# Mutating a minibinder against a dinitrogenase cofactor biosynthesis protein

The target is a dinitrogenase iron-molybdenum cofactor biosynthesis domain-containing protein.

Target sequence: MKIAVSATGQNKESILDRRFGRCDYFLIFDTENGEVKAIGNNGVLSGGGAGIAAASQVIEENAEAIITGNLGPNAFELIEKAGIKSYSCVELPAFKAVEMLKENQLTEINTSGNAHNGMK

Starting binder, the first baseline: NNDDDAVPTSLEDIRRLAEFFRSLKNARGAAIAMDIAFRAFVEDVRARGGDEADIREARRIAKRAARHLGDPGMIPDN

Predicted structure:
């Protein structure tokens, strides 16, 4: 299973970045072989539409789940249509966020009406 | 906050996104991404009373990009 984490750096210990479209890196954890791949977020260079571009990069990496802090409605729509589940997490080392997901300790992100306030 | 999912607000944003999606090796979902970006652009232009000619140009850009990426054209053509 491949899990993408929005991160502040390219190491598995790098802190999770709660900003999906503006993070500097995505860390792709492969739970089957224990490998971690860092990709730079080229979407951050796009200006308008950064979240959509970032989501496209994660989809290109064949991620099956995303761990971040917030998702805007347009990035969420793309991720949902790609069949990818997304989860919210507090700022902590990315590898710990992955462990929390494996232990079913993270809240799934939903873009429900008045309840979401930037997708905490 | 919401600024990390800012929508495209200009034709330059739309062109940049189209080029970005063309650069992806695995374009799975990229045509859907282009459609979402186009719809967000239209909503923004109309909300601020912008020029409908920009919507026609953005539609042309998005539809051409979607065809190149191999997804059915979900973007209306005028």
């Amino acid at each position: 299973m491949k899990i993408a984490v929005s991160a502040t750096g390219q190491n598995k210990e790098s802190i999770l970045d709660r900003r999906f479209g503006r993070c500097d890196y995505f860390l792709i954890f492969d739970t089957e072989n224990g490998e971690v791949k860092a990709i730079g977020n080229n979407g951050v260079l796009s200006g308008g539409g950064a979240g959509i571009a970032a989501a496209s990069q994660v989809i290109e990496e064949n991620a099956e789940a995303i761990i971040t802090g917030n998702l805007g409605p347009n990035a969420f729509e793309l991720i949902e249509k790609a069949g990818i589940k997304s989860y919210s997490c507090v700022e902590l080392p990315a590898f710990k966020a992955v462990e929390m997901l494996k232990e079913n300790q993270l809240t799934e992100i939903n873009t429900s009406g008045n309840a979401h306030n930037g997708m905490k | 906050n919401n600024d990390d999912d800012a929508v495209p607000t200009s034709l330059e944003d739309i062109r940049r996104l189209a080029e970005f999606f063309r650069s992806l090796k695995n374009a799975r979902g990229a045509a859907i991404a282009m459609d979402i970006a186009f719809r967000a652009f239209v909503e923004d232009v109309r909300a601020r009373g912008g020029d409908e000619a920009d919507i026609r140009e953005a539609r042309r850009i998005a539809k051409r990009a979607a065809r190149h990426l191999g997804d059915p054209g979900m973007i209306p053509d005028n």

All structures and binding changes here are computed predictions, not lab measurements.

## F21M + A33T

Binder Phe21 rests against target Ile52 and Ser56, and binder Ala33 against target Leu78. Does F21M + A33T weaken binding?

Result: Yes, predicted binding is much weaker.

Met21 loses target Ile52, while Thr33 adds a hydrogen bond to target Ser56. A polar contact may be poor compensation for lost aromatic packing, though either mutation could be responsible.

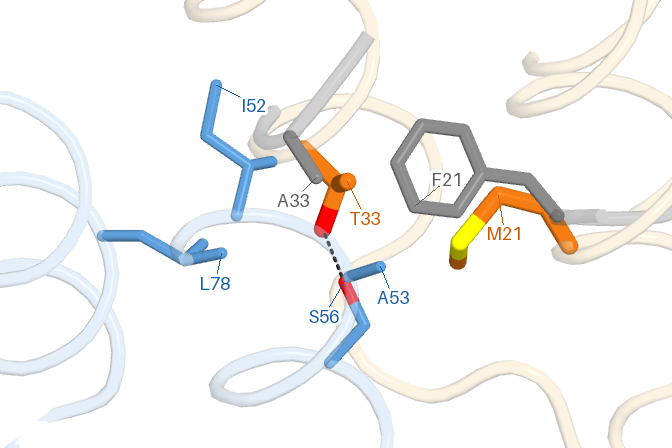
F21M + A33T near target Ile52, Ser56 and Leu78, with old side chains gray, new ones orange and target residues blue. Throughout, dashed lines are the polar contacts of just the one model drawn; only those that persist from model to model count as bonds in the text.

## L24G + I36K

Binder Leu24, in a loop, touches target Ser56 and Glu60. Ile36, in the binder's second helix, meets target Ile52, Asn74, Glu77 and Leu78. Does L24G + I36K gain or lose affinity?

Result: It loses a great deal of predicted affinity.

Gly24 gives up most of its contact. Lys36 forms a salt bridge with target Glu77, but binder Arg39 loses its own, and binder Ile32 and Ala33 leave target Leu78. The lost packing probably matters.

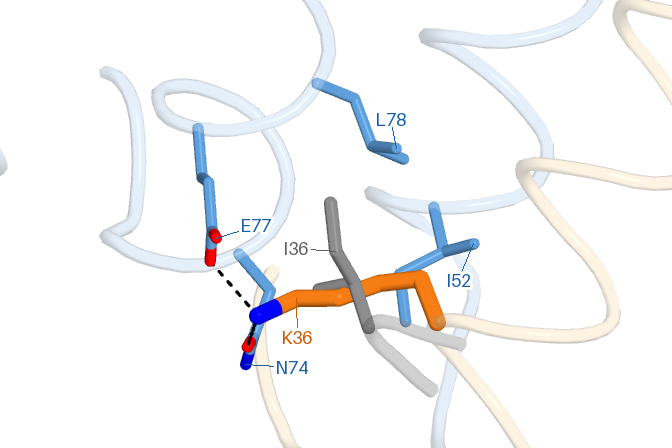
I36K beside target Ile52, Asn74, Glu77 and Leu78.

## F21I + L24G

Binder Phe21 and Leu24 together cover target Ile52, Ser56 and Glu60. After F21I + L24G, does the binder attach better?

Result: No, it is predicted to attach less well.

Both replacements only graze the target, suggesting that they are too small to cover this helix face.

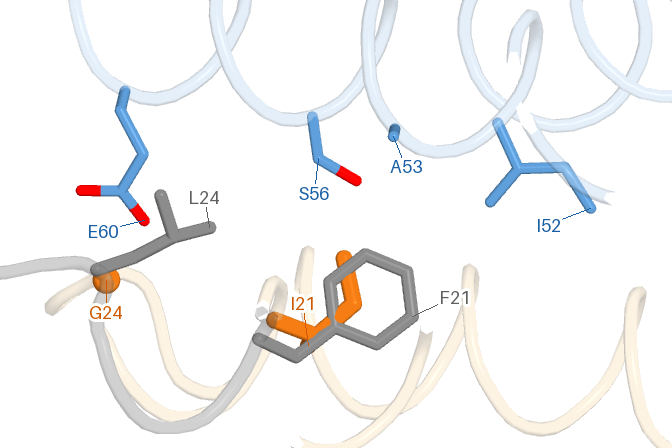
F21I + L24G near target Ile52, Ser56 and Glu60.

## D3N + K25R + G29I

Binder loop residues Asp3 and Lys25 hydrogen-bond through their backbones to target Arg22 and Glu60, respectively. Gly29, in the binder's second helix, skims target Leu78. Is D3N + K25R + G29I affinity-enhancing, affinity-reducing or neutral?

Result: Affinity-enhancing in the prediction, and it becomes the baseline.

Arg25 keeps the backbone bond and adds a salt bridge to target Glu60. Ile29 reaches target Ser56 and Ile59, while Asn3 has no stable contact. Charge pairing and added hydrophobic surface could both contribute.

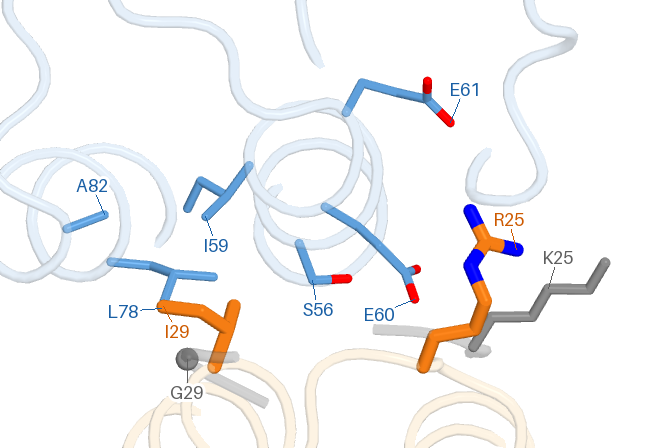
K25R + G29I near target Ser56, Ile59 and Glu60.

## V7F + A37V

Binder Val7, in the opening loop, brushes target Gly48, Gly49 and Asn74, and binder Ala37 just reaches target Ile52. With V7F + A37V, is binding tightened or loosened?

Result: Seemingly neither, as modelled, so the baseline stays.

Phe7 settles against target Asn74 and Val37 against target Ile52, but the extra contact brings no evident benefit.

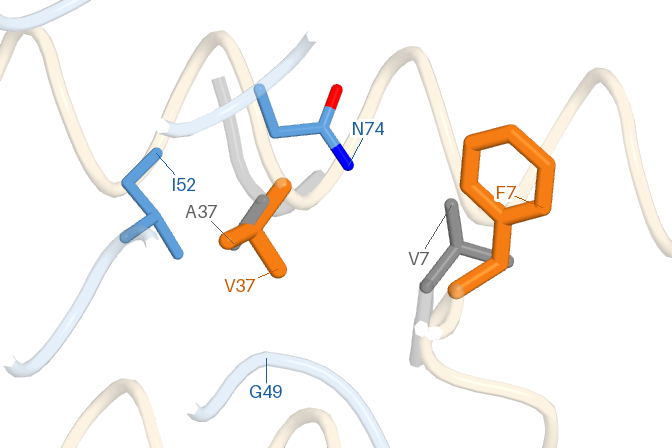
V7F + A37V near target Gly49, Ile52 and Asn74.

## D4F + P8H + D13H

Binder Asp4 hydrogen-bonds to the target backbone at Phe20 and Gly21, as binder Asp13 does at Gly48. Binder Pro8 makes only slight contact. Does D4F + P8H + D13H weaken binding?

Result: Yes, it is predicted to.

The binder shifts. Phe4 lies against target Arg22 and Gly47, His8 has no stable contact, and His13 keeps its hydrogen bond. Phenylalanine cannot replace aspartate's bonds to the backbone, which may explain the loss.

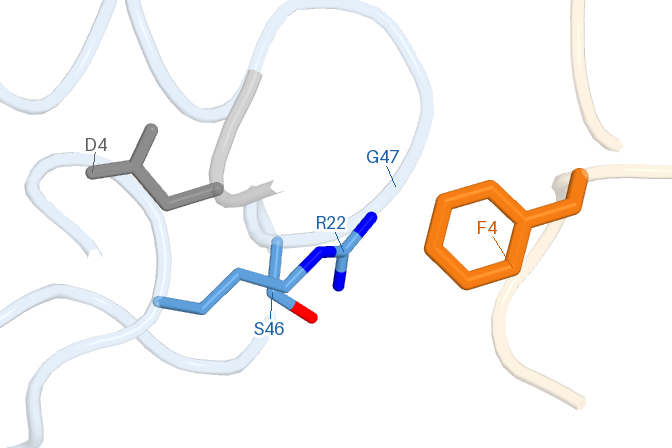
D4F near target Arg22, Ser46 and Gly47, with the old binder laid onto the new pose.

## F20L + R25H + I36H

Binder Phe20, in the first helix, covers target Asn42, Ala53 and Gln57. Binder Arg25 pairs with target Glu60, and binder Ile36 touches target Ile52 and Leu78. Does F20L + R25H + I36H make the binder attach better?

Result: No, predicted attachment is far poorer.

No reliable pose emerges, so contacts cannot explain why. Altering two broad packing sites and a salt bridge together may be too much.

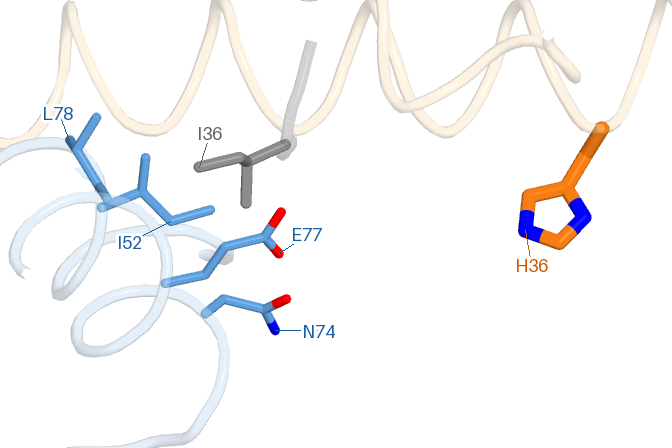
I36H laid onto the earlier pose, near target Ile52, Asn74, Glu77 and Leu78.

## V7I + L24Y + I32T

Binder Val7 makes light contact, Leu24 leans on target Glu60, and Ile32 on target Leu78 and Lys81. Does V7I + L24Y + I32T enhance affinity, reduce it or leave it alone?

Result: It sharply reduces predicted affinity.

Ile7 changes little, and Thr32 loses target Lys81. Tyr24 hydrogen-bonds to the target backbone at Ser56 and Gln57, but binder Arg25 and Asn26 lose their backbone bonds to target Glu60. The bulky ring may displace that loop.

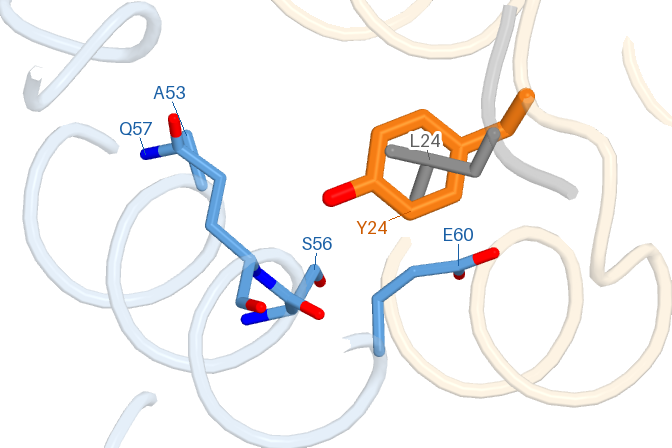
L24Y near target Ser56, Gln57 and Glu60.

## D5N + D13N + A33V

Binder Asp5, Asp13 and Ala33 contact target Gly72, Gly48 and Leu78, respectively. With D5N + D13N + A33V, is binding tightened or loosened?

Result: Greatly loosened, going by the prediction.

Val33 still meets target Leu78, but the asparagines largely disengage. The pose shifts, and binder Asp4 and Ala6 lose their bonds to the target backbone. Lost charge or crowding by valine could be the cause.

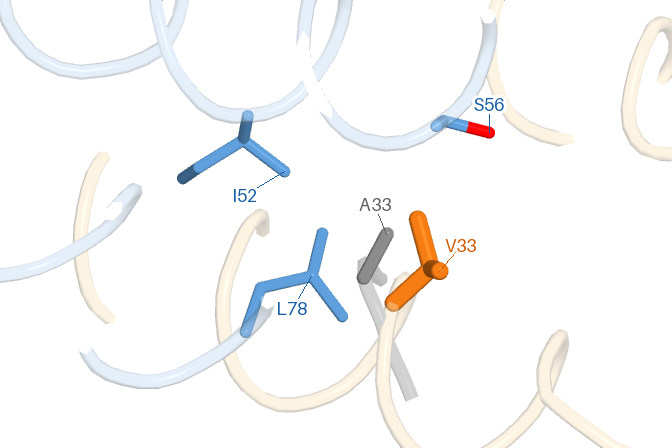
A33V near target Ile52, Ser56 and Leu78.

## R16K + R28Y

Binder Arg16 skims the target loop from Ser46 to Gly48, and binder Arg28 grazes target Lys81. Does R16K + R28Y gain or lose affinity?

Result: Neither; predicted affinity is about the same, and the baseline stays.

Lys16 finds target Val44, while Tyr28 has no lasting contact. Both arginines seem peripheral in this baseline.

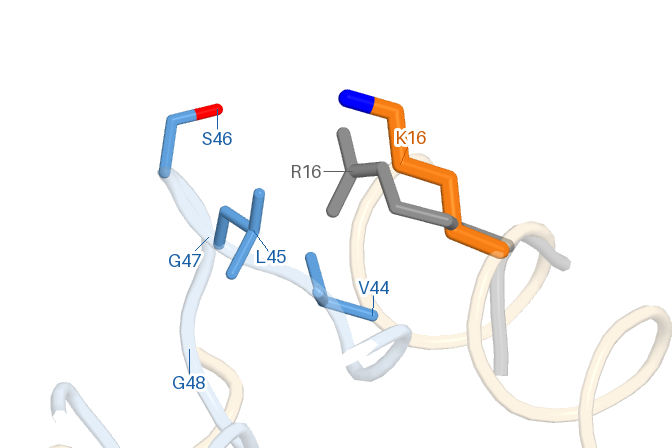
R16K beside the target stretch from Val44 to Gly48.

## R16M + L24E + R28Q

The same two binder arginines change along with Leu24, which rests on target Glu60. After R16M + L24E + R28Q, does the binder attach better?

Result: No, it is expected to attach less well.

Met16 and Gln28 make little or no contact. Glu24 hydrogen-bonds to target Ser56 but puts a negative charge beside target Glu60, so repulsion is a likely cost.

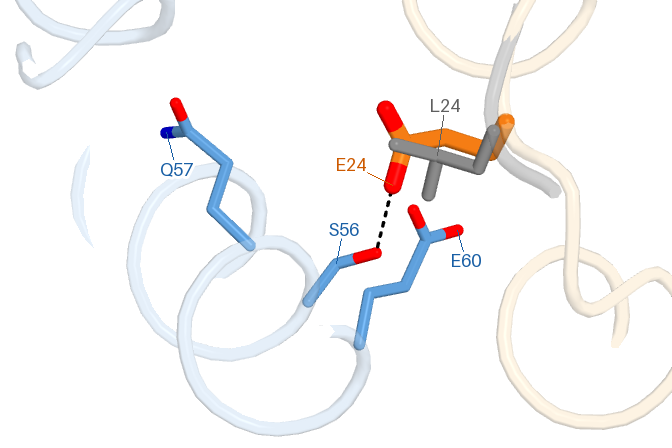
L24E near target Ser56, Gln57 and Glu60.

## R16M + A33V + R39K

Binder Arg16 sits at the margin, Ala33 touches target Leu78, and Arg39 forms a salt bridge with target Glu77. Is R16M + A33V + R39K enhancing, reducing or neutral for affinity?

Result: Strongly affinity-reducing, as computed.

The pose is too uncertain to read contacts from. Threonine and valine at binder position 33 have both accompanied large losses, hinting at limited room.

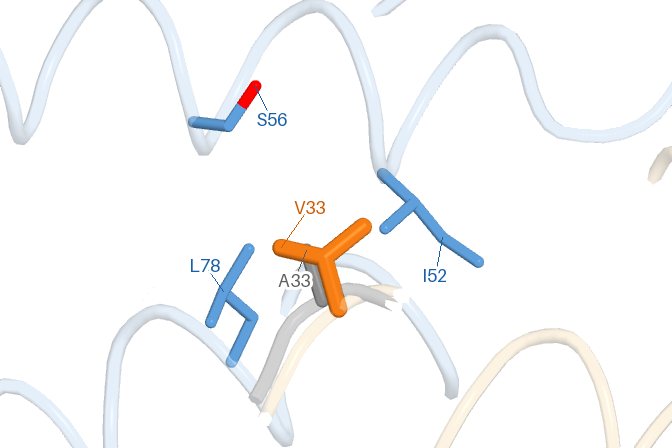
A33V with target Ile52, Ser56 and Leu78.

## D5E + F20R + A33L

Binder Asp5 touches target Gly72, binder Phe20 covers the area around target Ala53, and binder Ala33 meets target Leu78. Does D5E + F20R + A33L weaken binding?

Result: Yes, predicted binding falls steeply.

There is no dependable pose to inspect. Replacing an aromatic ring with a charge and enlarging Ala33 are both plausible causes.

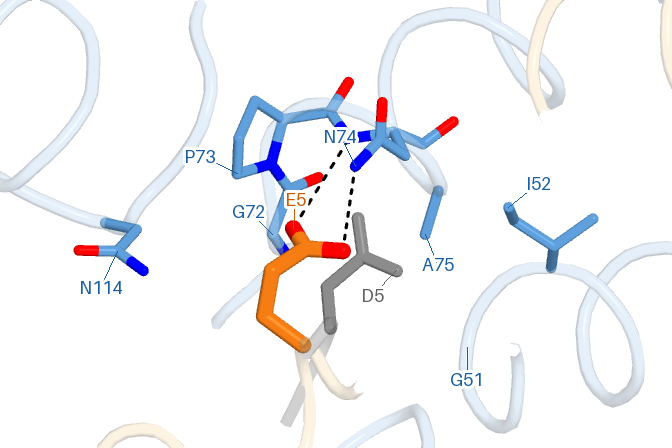
D5E near target Gly72, Pro73 and Asn74.

## L17F + I36R + A37K

Binder Leu17 lies on target Gly49, while binder Ile36 and, more lightly, Ala37 touch target Ile52. Does L17F + I36R + A37K gain or lose affinity?

Result: It loses heavily in predicted affinity.

The binder cannot be placed with confidence. Two long, charged side chains probably suit the hydrophobic patch around target Ile52 poorly.

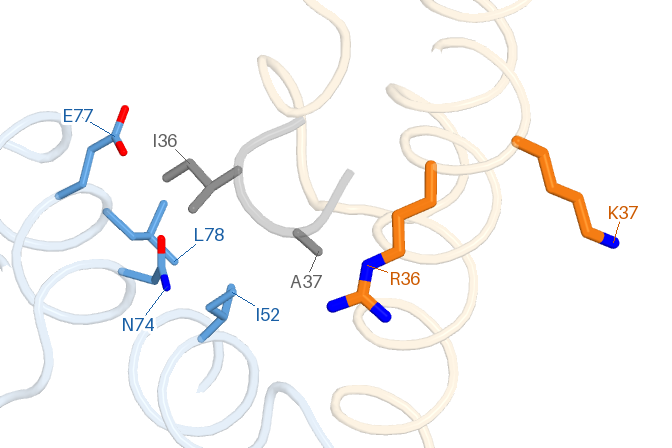
I36R + A37K laid onto the earlier pose, near target Ile52, Glu77 and Leu78.

## D5S + N26H + I36K

Binder Asp5 touches target Gly72, Asn26 bonds through its backbone to target Glu60, and Ile36 spans target Ile52 and Leu78. Does D5S + N26H + I36K improve attachment?

Result: No, modelled attachment is much worse.

Ser5 gains a backbone bond to target Gly49, while His26 loses the one to target Glu60. Lys36 takes over Arg39's salt bridge with target Glu77 and leaves target Ile52 and Leu78, apparently sacrificing packing for no extra charge pairing.

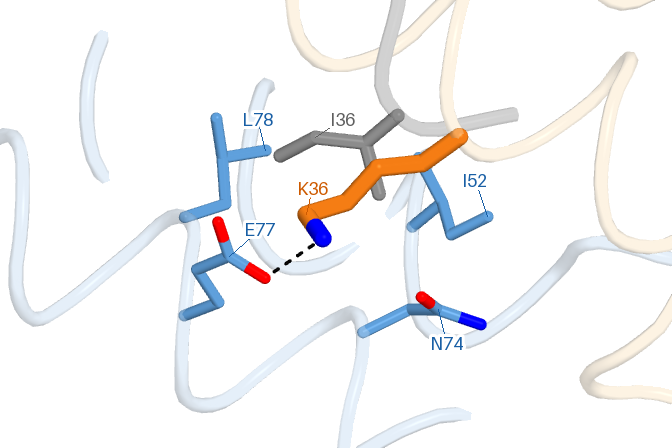
I36K with target Ile52, Asn74, Glu77 and Leu78.

## D13E + L24F

Binder Asp13 nestles against target Gly48 and bonds to its backbone, while binder Leu24 touches target Glu60. Is D13E + L24F affinity-enhancing, affinity-reducing or neutral?

Result: Affinity-reducing, by prediction.

Glu13 keeps the bond but loses the packing, and Phe24 adds target Ser56 and Gln57. These contacts do not clearly explain the decline.

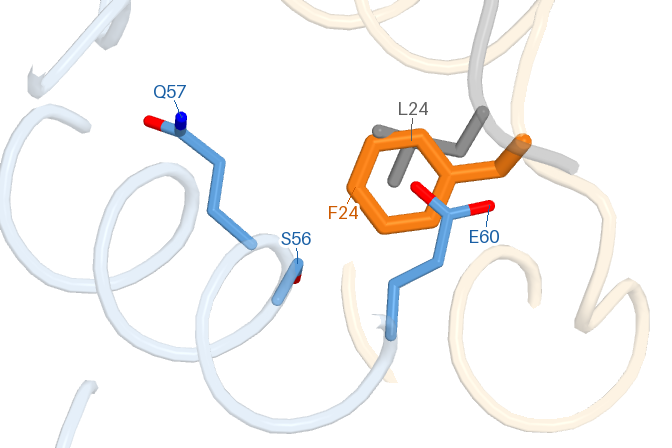
L24F near target Ser56, Gln57 and Glu60.

## A27G + D71Y

Neither Ala27, in the binder's second helix, nor Asp71, in a loop near its end, touches the target consistently. With A27G + D71Y, is binding tightened or loosened?

Result: Tightened, according to the prediction, and this becomes the baseline.

Neither new residue makes steady contact. Elsewhere, binder Arg16 bonds to the backbone of target Gly48, and binder Ile29 reaches target Ala82. The effect looks indirect, and its source is unclear.

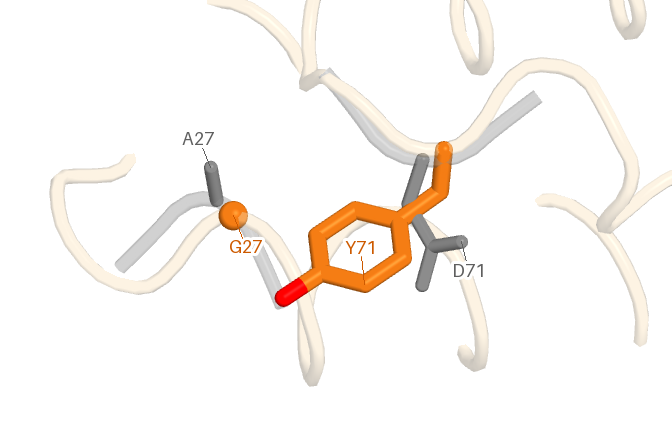
A27G + D71Y, with no target residue close enough to draw.

## F20Y + I29S + I36Q

Binder Phe20 covers target Asn42, Ala53 and Gln57. Binder Ile29 meets target Ile59 and Ala82, and Ile36 reaches target Ile52 and Leu78. Does F20Y + I29S + I36Q weaken binding?

Result: Yes, by a large predicted margin.

Tyr20 loses target Gln57, and Ser29 hardly reaches target Ile59. Gln36 bonds to the backbone of target Asn74 but leaves both hydrophobic partners. Polar side chains seem to be poor substitutes here.

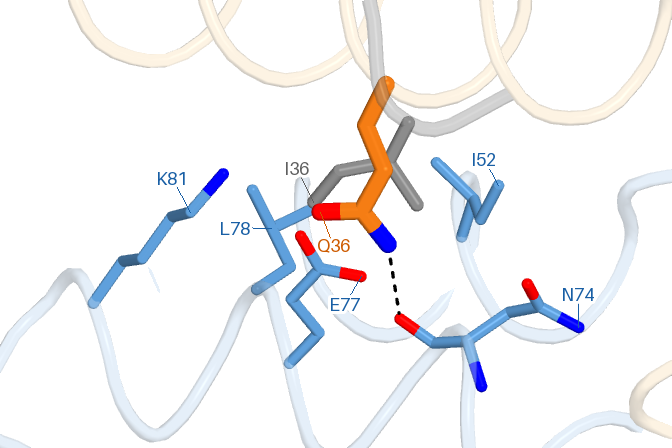
I36Q near target Ile52, Asn74, Glu77 and Leu78.

## R25K + I29G

Binder Arg25 pairs with target Glu60, and binder Ile29 sits against target Ile59 and Ala82. Does restoring their starting residues with R25K + I29G gain or lose affinity?

Result: It loses predicted affinity.

Lys25 keeps the backbone bond but not the salt bridge, and Gly29 only grazes target Leu78. Because binder Asn3 stays, this supports a benefit from Arg25 and Ile29 as a pair, without separating them.

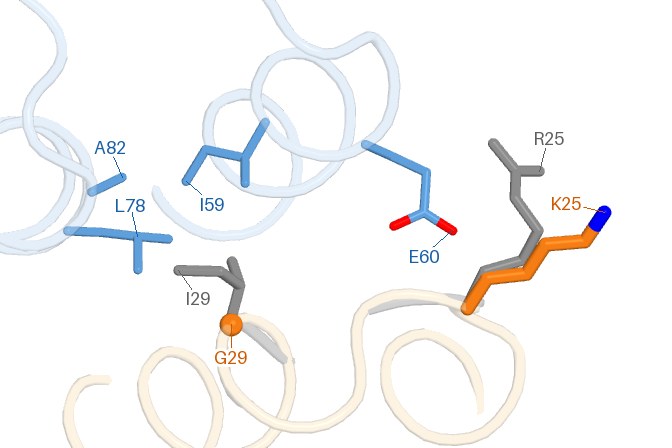
R25K + I29G near target Ile59, Glu60, Leu78 and Ala82.

## D3N + K25R + A27G + G29I + D71Y

The best design carries these five mutations. It has a confidently modelled interface and is predicted to bind far better than the start.

Final sequence: NNNDDAVPTSLEDIRRLAEFFRSLRNGRIAAIAMDIAFRAFVEDVRARGGDEADIREARRIAKRAARHLGYPGMIPDN

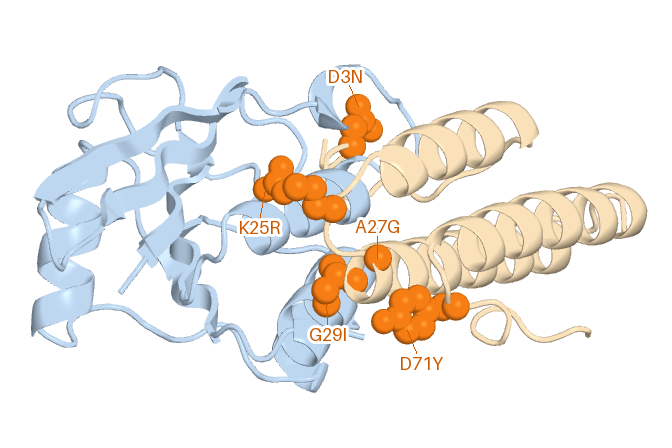
The final complex, with the target pale blue, the binder pale orange and mutated side chains as orange spheres.

## What this target wants

The predictions favor hydrophobic cover for the target's helices: binder Phe20 over target Ala53, Phe21 on target Ile52, Ile29 against target Ile59 and Ala82, and Ile36 across target Ile52 and Leu78. Binder Ile32 and a small Ala33 complete that surface.

Around it, they favor binder Arg25 and Arg39 pairing with target Glu60 and Glu77, respectively, and backbone bonds from binder positions 25 and 26 to target Glu60. They also favor keeping the binder's aspartates at 4, 5 and 13, with Asp4 bonding to the target's loop backbone.

Mutations always came in groups, so single-position lessons remain inferences. Still, the predictions argue against polar or charged residues at binder position 36, anything larger than alanine at 33, replacing either phenylalanine at 20 or 21, and exchanging Leu24 for glycine, glutamate or an aromatic ring.